Q: How does a binder grip a small hydrophobic patch ringed by charges of both signs? That is the problem at this site on the 16S rRNA (guanine(966)-N(2))-methyltransferase RsmD from Sphingomonadaceae.

The target sequence is: MRIISGGWRGRKLVAPEGQATRPTADRVREALFSMLQSRIGSFEGLRIADIFAGSGALGLEALSRGAAHCTFVEQDRAAIAALRVNIDALEASADIRAALAESIGSAVQPCDVIFLDPPYRSGLAETALPRLLKQGWMSPSCWISIETERDENIEIPGFSEDVTRAIGKAQITLLRPAS

The starting minibinder, 71 residues long, is: QRSYRQSRRIREALAAVFGLSESEAEELFRAIRRLGISPDRRIDYYEKYAEYARSGRSGRLSIDEFLRRLQ

In silico complex, binder last:
Amino acid sequence: MRIISGGWRGRKLVAPEGQATRPTADRVREALFSMLQSRIGSFEGLRIADIFAGSGALGLEALSRGAAHCTFVEQDRAAIAALRVNIDALEASADIRAALAESIGSAVQPCDVIFLDPPYRSGLAETALPRLLKQGWMSPSCWISIETERDENIEIPGFSEDVTRAIGKAQITLLRPAS
Amino acid sequence: QRSYRQSRRIREALAAVFGLSESEAEELFRAIRRLGISPDRRIDYYEKYAEYARSGRSGRLSIDEFLRRLQ
Repeated sequence: MRIISGGWRGRKLVAPEGQATRPTADRVREALFSMLQSRIGSFEGLRIADIFAGSGALGLEALSRGAAHCTFVEQDRAAIAALRVNIDALEASADIRAALAESIGSAVQPCDVIFLDPPYRSGLAETALPRLLKQGWMSPSCWISIETERDENIEIPGFSEDVTRAIGKAQITLLRPAS
Repeated sequence: QRSYRQSRRIREALAAVFGLSESEAEELFRAIRRLGISPDRRIDYYEKYAEYARSGRSGRLSIDEFLRRLQ
């Protein structure tokens, strides 16, 4: 797995032990960042949250494209270990919250982009998003991205859908907090 | 500048990710820095050392000797 674009383009990332990288993961990340770029214009200076972070590929990609800081939320020990190795190798501007997303505490500062890549069909995005909103994780202009399995429908009260797009077996939904 | 606690967490992560003992991971972490290996080469060097360590580290190159050959 490699960073796609920005200052760390081509840099290698390690994956969590016992977790296979899906063959389409690079295509999904590329599509997601293209969709976000068209909406936000630039990652420069933005604050990012990467929820269910895994190896940190999404948050690290945003940092590579100019984001100022990323908070990674992850509870799995193997994922946190891979994430720490990746953050160290890139000298990334980041911190890790070793925590369950559905019971996360207050943000230090609101984030402008929040990625959620929960286990498919787990219901965890539906639990985590209201919690993140309540705990101050979202700036007024926040964009939220959720990856799901294709044909997995999600509706989360308090959020309005901008777009849903299928990429292979994955599906990306972009959301905003409802005004 | 990393604190001792942050350096410990990274060394423990290296041990877990690459299947090294904590003492091997500690020495590898320090050798990478001591030899001035750039951050963009760290993962490659970690992987190559881990493979070497699995294959025959008894009576073989020290960590420093092995890493110098990669430079």

A: It has to cover the patch while accommodating the rim. Every structure and outcome here is a computer prediction, not a measurement. At the start, binder helix 1 lies over target A81, R84 and V85, helix 2 reaches target D88, and helix 3 meets the target loop carrying R11, K12 and V14.

Q: What happens with R9E, A16I and D40E?

A: This candidate is expected to be a stronger binder and becomes the parent sequence. In helix 1, E9 turns a repulsion with target R84 into a salt bridge, and I16 rests against target R77 and A81, where alanine hardly reached the surface. In helix 3, E40 keeps the contact with target R11. The credit is not separable here.

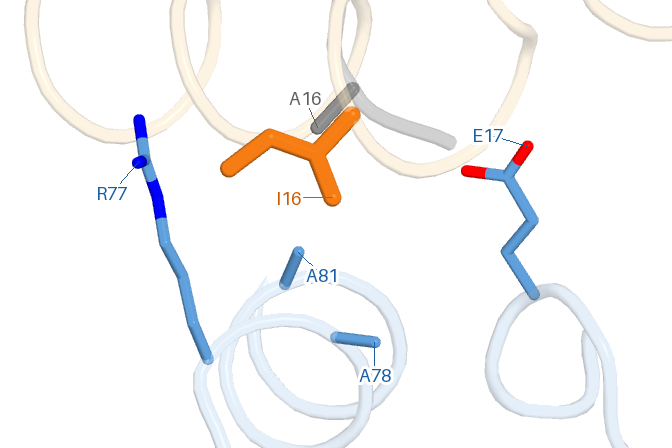
A16I is shown near target R77 and A81, with the old side chain gray, the new one orange and target residues blue. Dashes in these pictures mark polar contacts in a single prediction; a bond that most other predictions lack is treated as absent in the text.

Q: How about V17I and I43M?

A: A weaker binder is expected, so the parent sequence stays. I17 touches the same hydrophobic target residues as valine, while M43 in helix 3 trades target K12 for V85. The new shapes may fit less well.

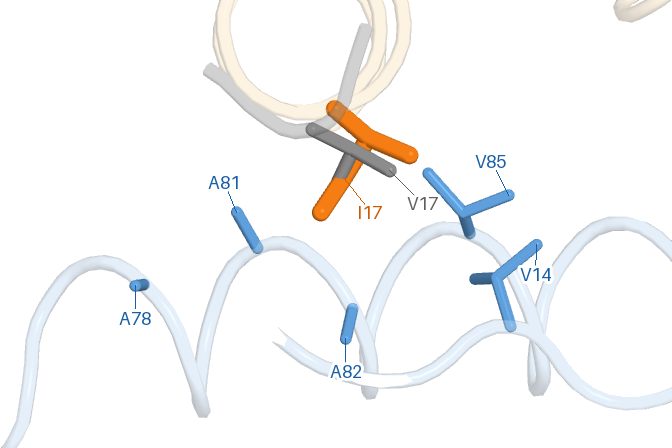
V17I is shown beside target V14, A81, A82 and V85.

Q: And E9D with E12D?

A: Predicted binding is about the same, and neither substitution is kept. The shorter D9 loses the salt bridge to target R84, suggesting that it is dispensable. Binder position 12 has no lasting contact either way.

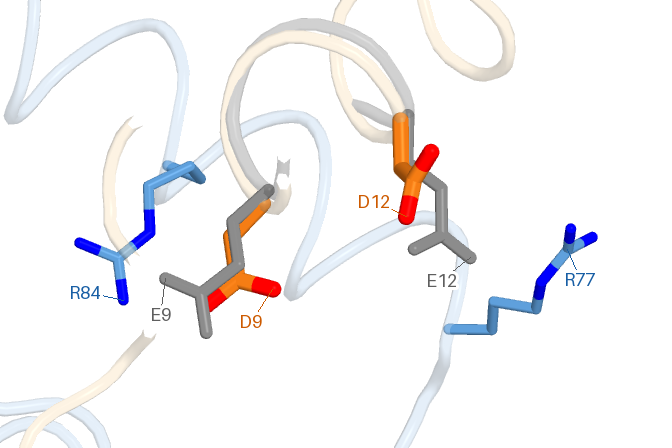
E9D and E12D appear with target R77 and R84.

Q: What do R42F and E47A do?

A: They are expected to make a much weaker binder. In helix 3, R42 gives target D88 a salt bridge and a hydrogen bond to its backbone, while E47 pairs with target K12. Neither replacement holds a contact, and the binder shifts.

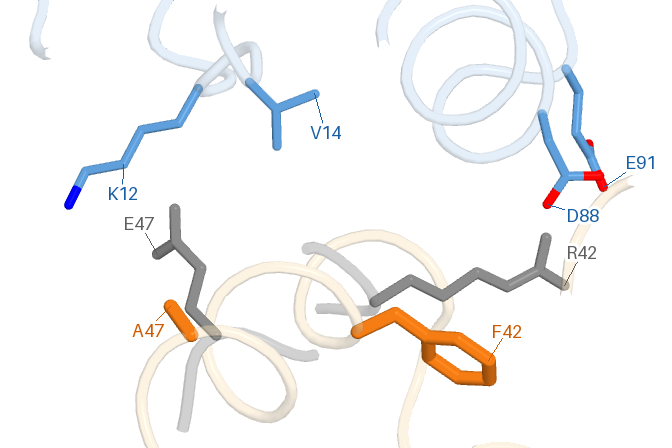
R42F and E47A appear with target K12, D88 and E91.

Q: What about V17M, I43S and E47Q?

A: Expect a far weaker binder. It has no reliable placement, so new contacts are unknown. Giving up I43's packing on target V14 and A89, along with E47's charge, is a plausible cause.

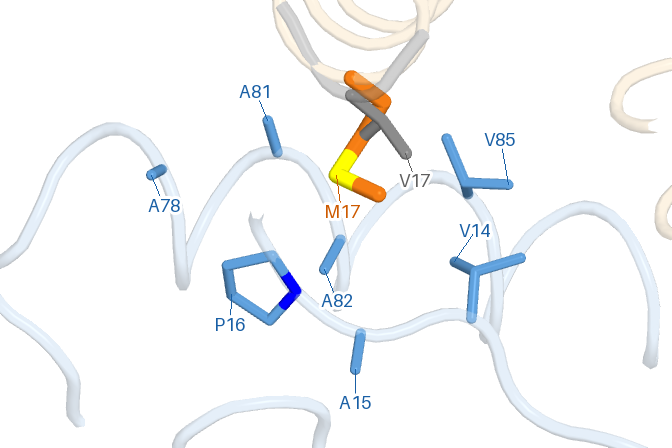
V17M is drawn among target V14, A81, A82 and V85.

Q: Suppose the substitutions are I16N and R33N?

A: That candidate is predicted to bind more weakly. N16 keeps target A81 but loses R77, and N33 in helix 2 drops the salt bridge to target D88. Binder R2 picks up that acid, apparently without making up the loss.

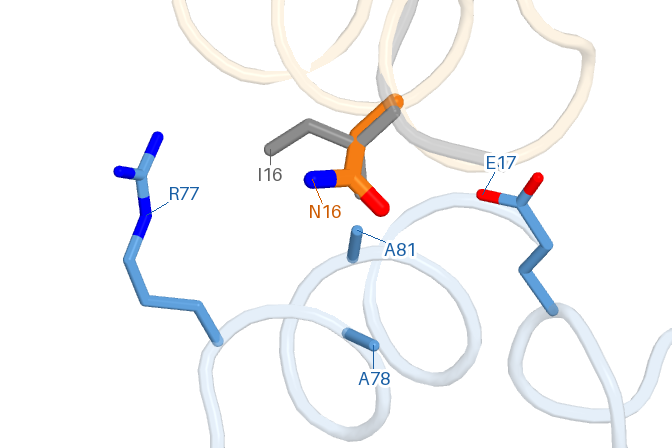
I16N is shown near target R77 and A81.

Q: How do I10R and F18M fare?

A: The prediction is a much weaker binder. I10 packs against target R84 and D88; R10 forms a salt bridge with the latter, but binder R42 loses its bonds there. The arginines may compete. M18, like the phenylalanine, only grazes the target.

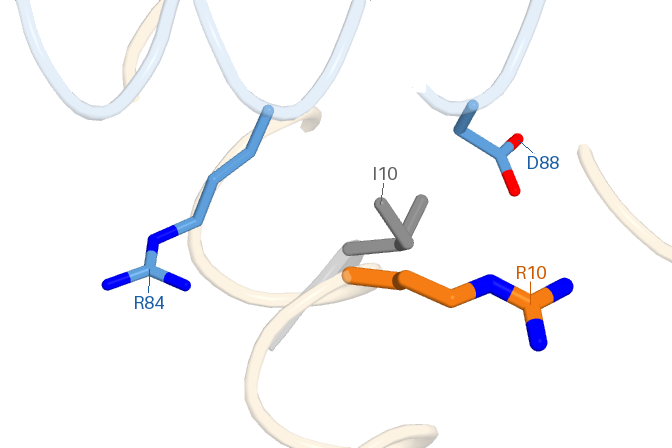
I10R appears beside target R84 and D88.

Q: And F18T, R33M and P39Y?

A: Together they are expected to give a far weaker binder. Methionine cannot keep R33's salt bridge to target D88, but with no dependable bound arrangement, the cause stays open.

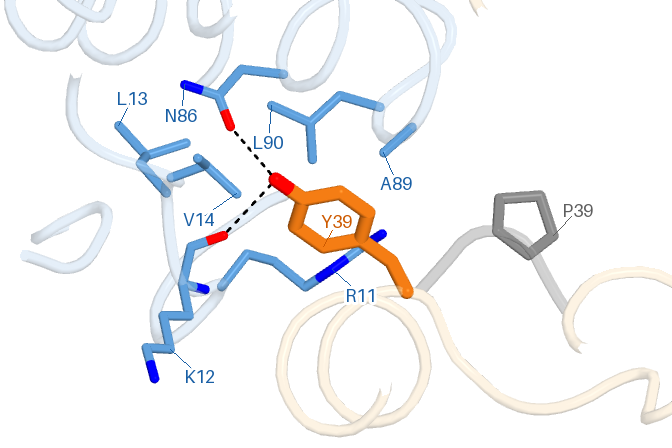
P39Y is drawn near target R11, K12 and A89.

Q: What follows from A13P, R42K and E47K?

A: Much weaker binding is expected, and the binder's position is uncertain. Proline may disrupt helix 1 where A13 meets target A81 and R84, and K47 puts a positive charge in place of target K12's acidic partner.

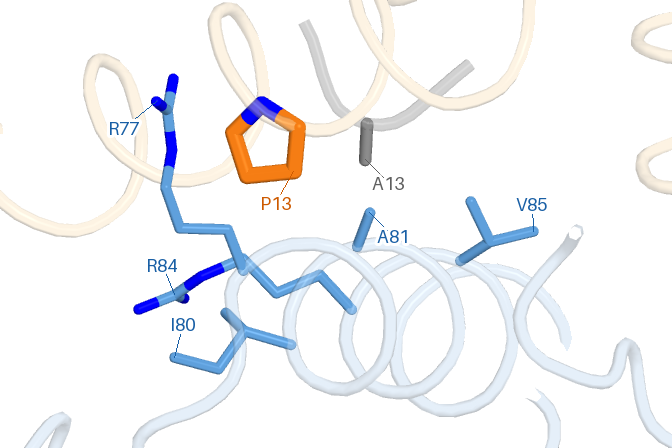
A13P is shown with target A81, R84 and V85.

Q: What about E12D, L14Y and R42Q?

A: This is expected to be a weaker binder. Where L14 just brushes target V85, Y14 packs against it and hydrogen-bonds to target D88. However, Q42 loses arginine's bonds to that acid, which may outweigh the gain. Binder D12 stays out of contact.

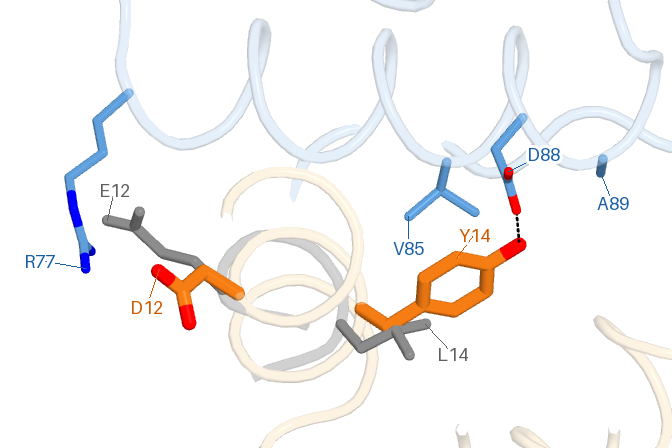
L14Y and E12D appear with target R77, V85 and D88.

Q: What if E9R and I16A restore two starting residues?

A: The expected result is a weaker binder. Like charges meet again at target R84, and the packing on target R77 and A81 fades. Since D9 was tolerated without a salt bridge, the parent sequence's advantage probably lies in I16's packing, in avoiding repulsion, or both.

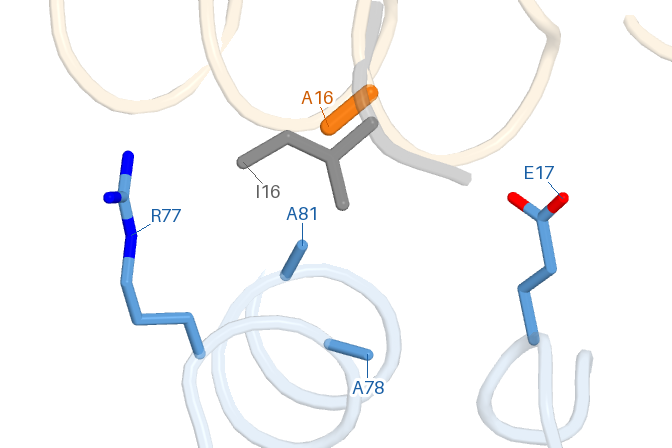
I16A is shown near target E17, R77 and A81.

Q: And E12D, L14N and E40K?

A: A much weaker binder is predicted. Contacts at binder positions 12 and 14 hardly change, and K40 still touches target R11, now with a matching charge that may repel it. Binder R42 also loses its hydrogen bond to target D88.

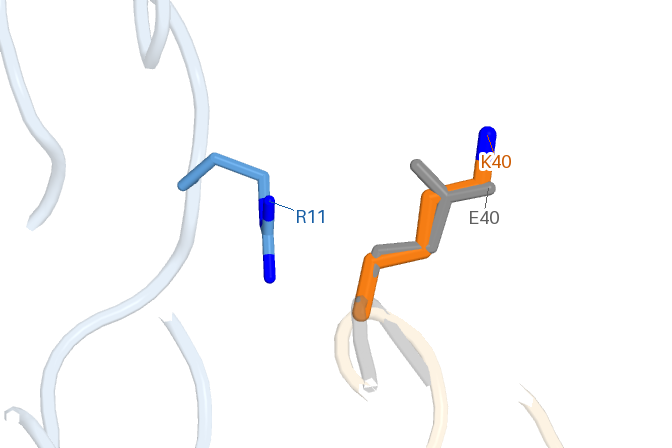
E40K is drawn beside target R11.

Q: How does a candidate with E12W, F18L and I43N do?

A: It is expected to bind far more weakly. W12 reaches target R77, and N43 hydrogen-bonds to target N86 and the K12 backbone. Yet I43's packing on target A89 disappears, L18 makes no steady contact, and binder V17 leaves target V85. Polar bonds may be poor compensation for hydrophobic cover.

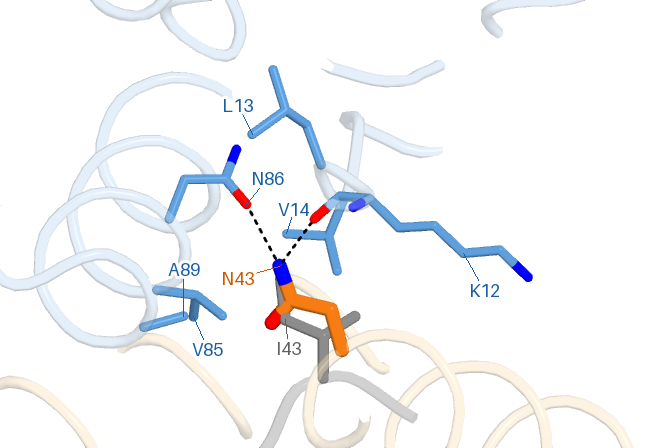
I43N appears among target K12, V14, N86 and A89.

Q: What about F18L with E12R?

A: Here too, expect a far weaker binder. Neither new residue holds a contact, and the old ones offered little, so direct contacts do not explain it. Binder V17 again leaves target V85, hinting that F18 supports its neighbor.

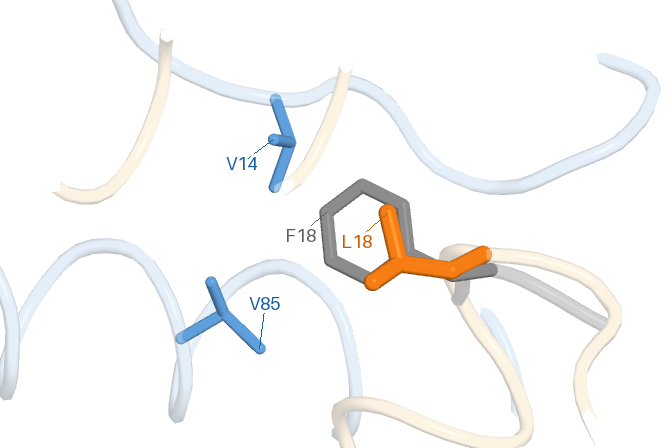
F18L is shown near target V14 and V85.

Q: And F18R with R42H?

A: Predicted binding is much weaker, with no trustworthy placement. R18 would bring charge near hydrophobic target V14 and V85, and histidine is unlikely to keep the salt bridge to target D88. Either could contribute.

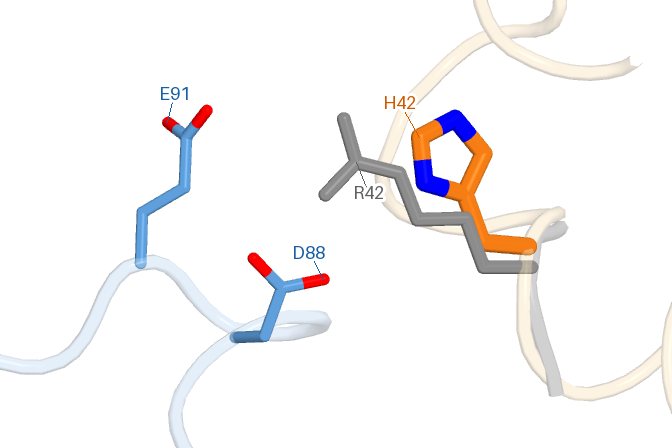
R42H is drawn with target D88 and E91.

Q: What do P39Y and E40G change?

A: They yield what is expected to be a much weaker binder. Y39 keeps proline's contact with target E91, adding a hydrogen bond to it and packing on target A89. But G40 nearly lets go of target R11, and binder R42 loses its hydrogen bond. Removing proline and adding glycine may loosen helix 3.

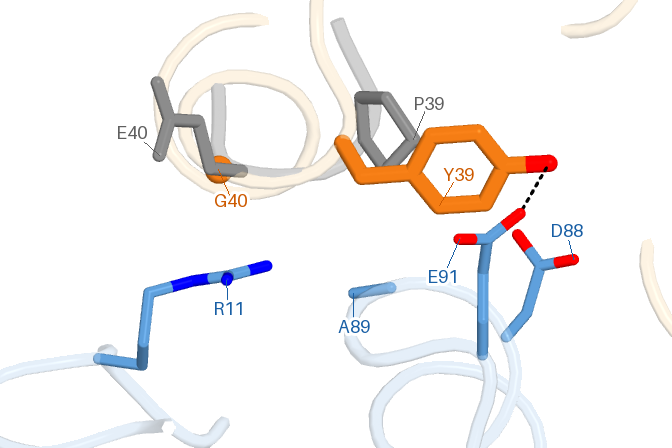
P39Y and E40G appear with target R11, A89 and E91.

Q: How about E12P and E40Y?

A: A far weaker binder is expected. Position 40 moves from target R11 to D88, the binder shifts, and its R33 loses the salt bridge. P12 has no steady contact but could distort helix 1.

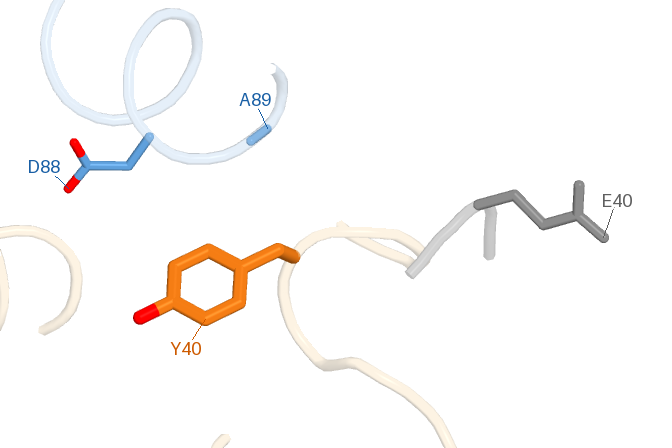
E40Y is shown near target D88 and A89, with the old binder laid onto the new pose.

Q: And R11Q with R42W in the binder?

A: This candidate is expected to be a stronger binder and becomes the parent sequence. W42 gives up arginine's bonds to target D88 and lies against target D88 and A89, while binder R33 and R2 pair with the acid. The broad ring may supply packing that F42 and Q42 did not. Binder position 11 has no steady contact before or after, though an indirect contribution remains possible.

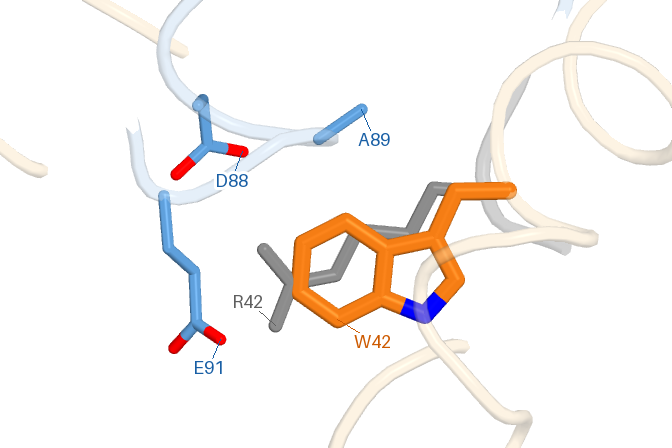
R42W is drawn beside target D88, A89 and E91.

Q: Which design is best overall?

A: The one carrying R9E, R11Q, A16I, D40E and R42W, which has a confidently predicted interface and is expected to be a much stronger binder than the start.

Its sequence is: QRSYRQSREIQEALAIVFGLSESEAEELFRAIRRLGISPERWIDYYEKYAEYARSGRSGRLSIDEFLRRLQ

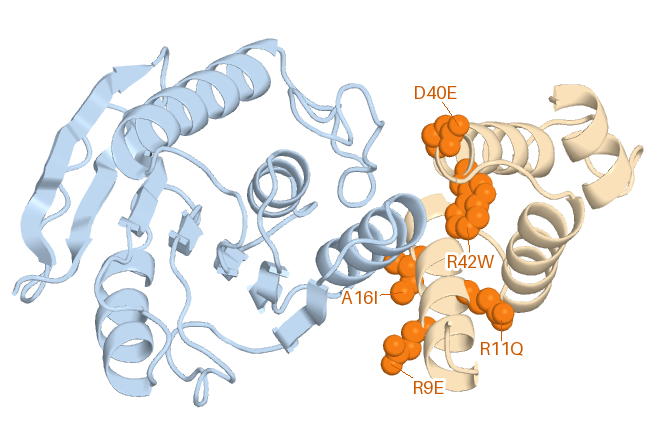
The whole final complex shows the target in pale blue and the binder in pale orange, with side chains that differ from the start as orange spheres.

Q: So what does this target want from a binder?

A: The predictions favor a hydrophobic center, with binder A13, I16 and V17 around target A81, F18 and I43 against target V14, and L14 and Y46 on target V85. Position 42 does best in the design with tryptophan over target D88 and A89, and arginine also serves. At the rim, they favor acids at binder positions 9, 40 and 47, facing target R84, R11 and K12 respectively, and binder R33 facing target D88.

They disfavor positive charges opposite the target's basic residues, proline in helix 1, polar replacements at binder positions 16 and 43, and replacing F18. Because the substitutions come in groups, these preferences are inferences, but added hydrogen bonds repeatedly fail to improve predicted binding when existing contacts are lost alongside them.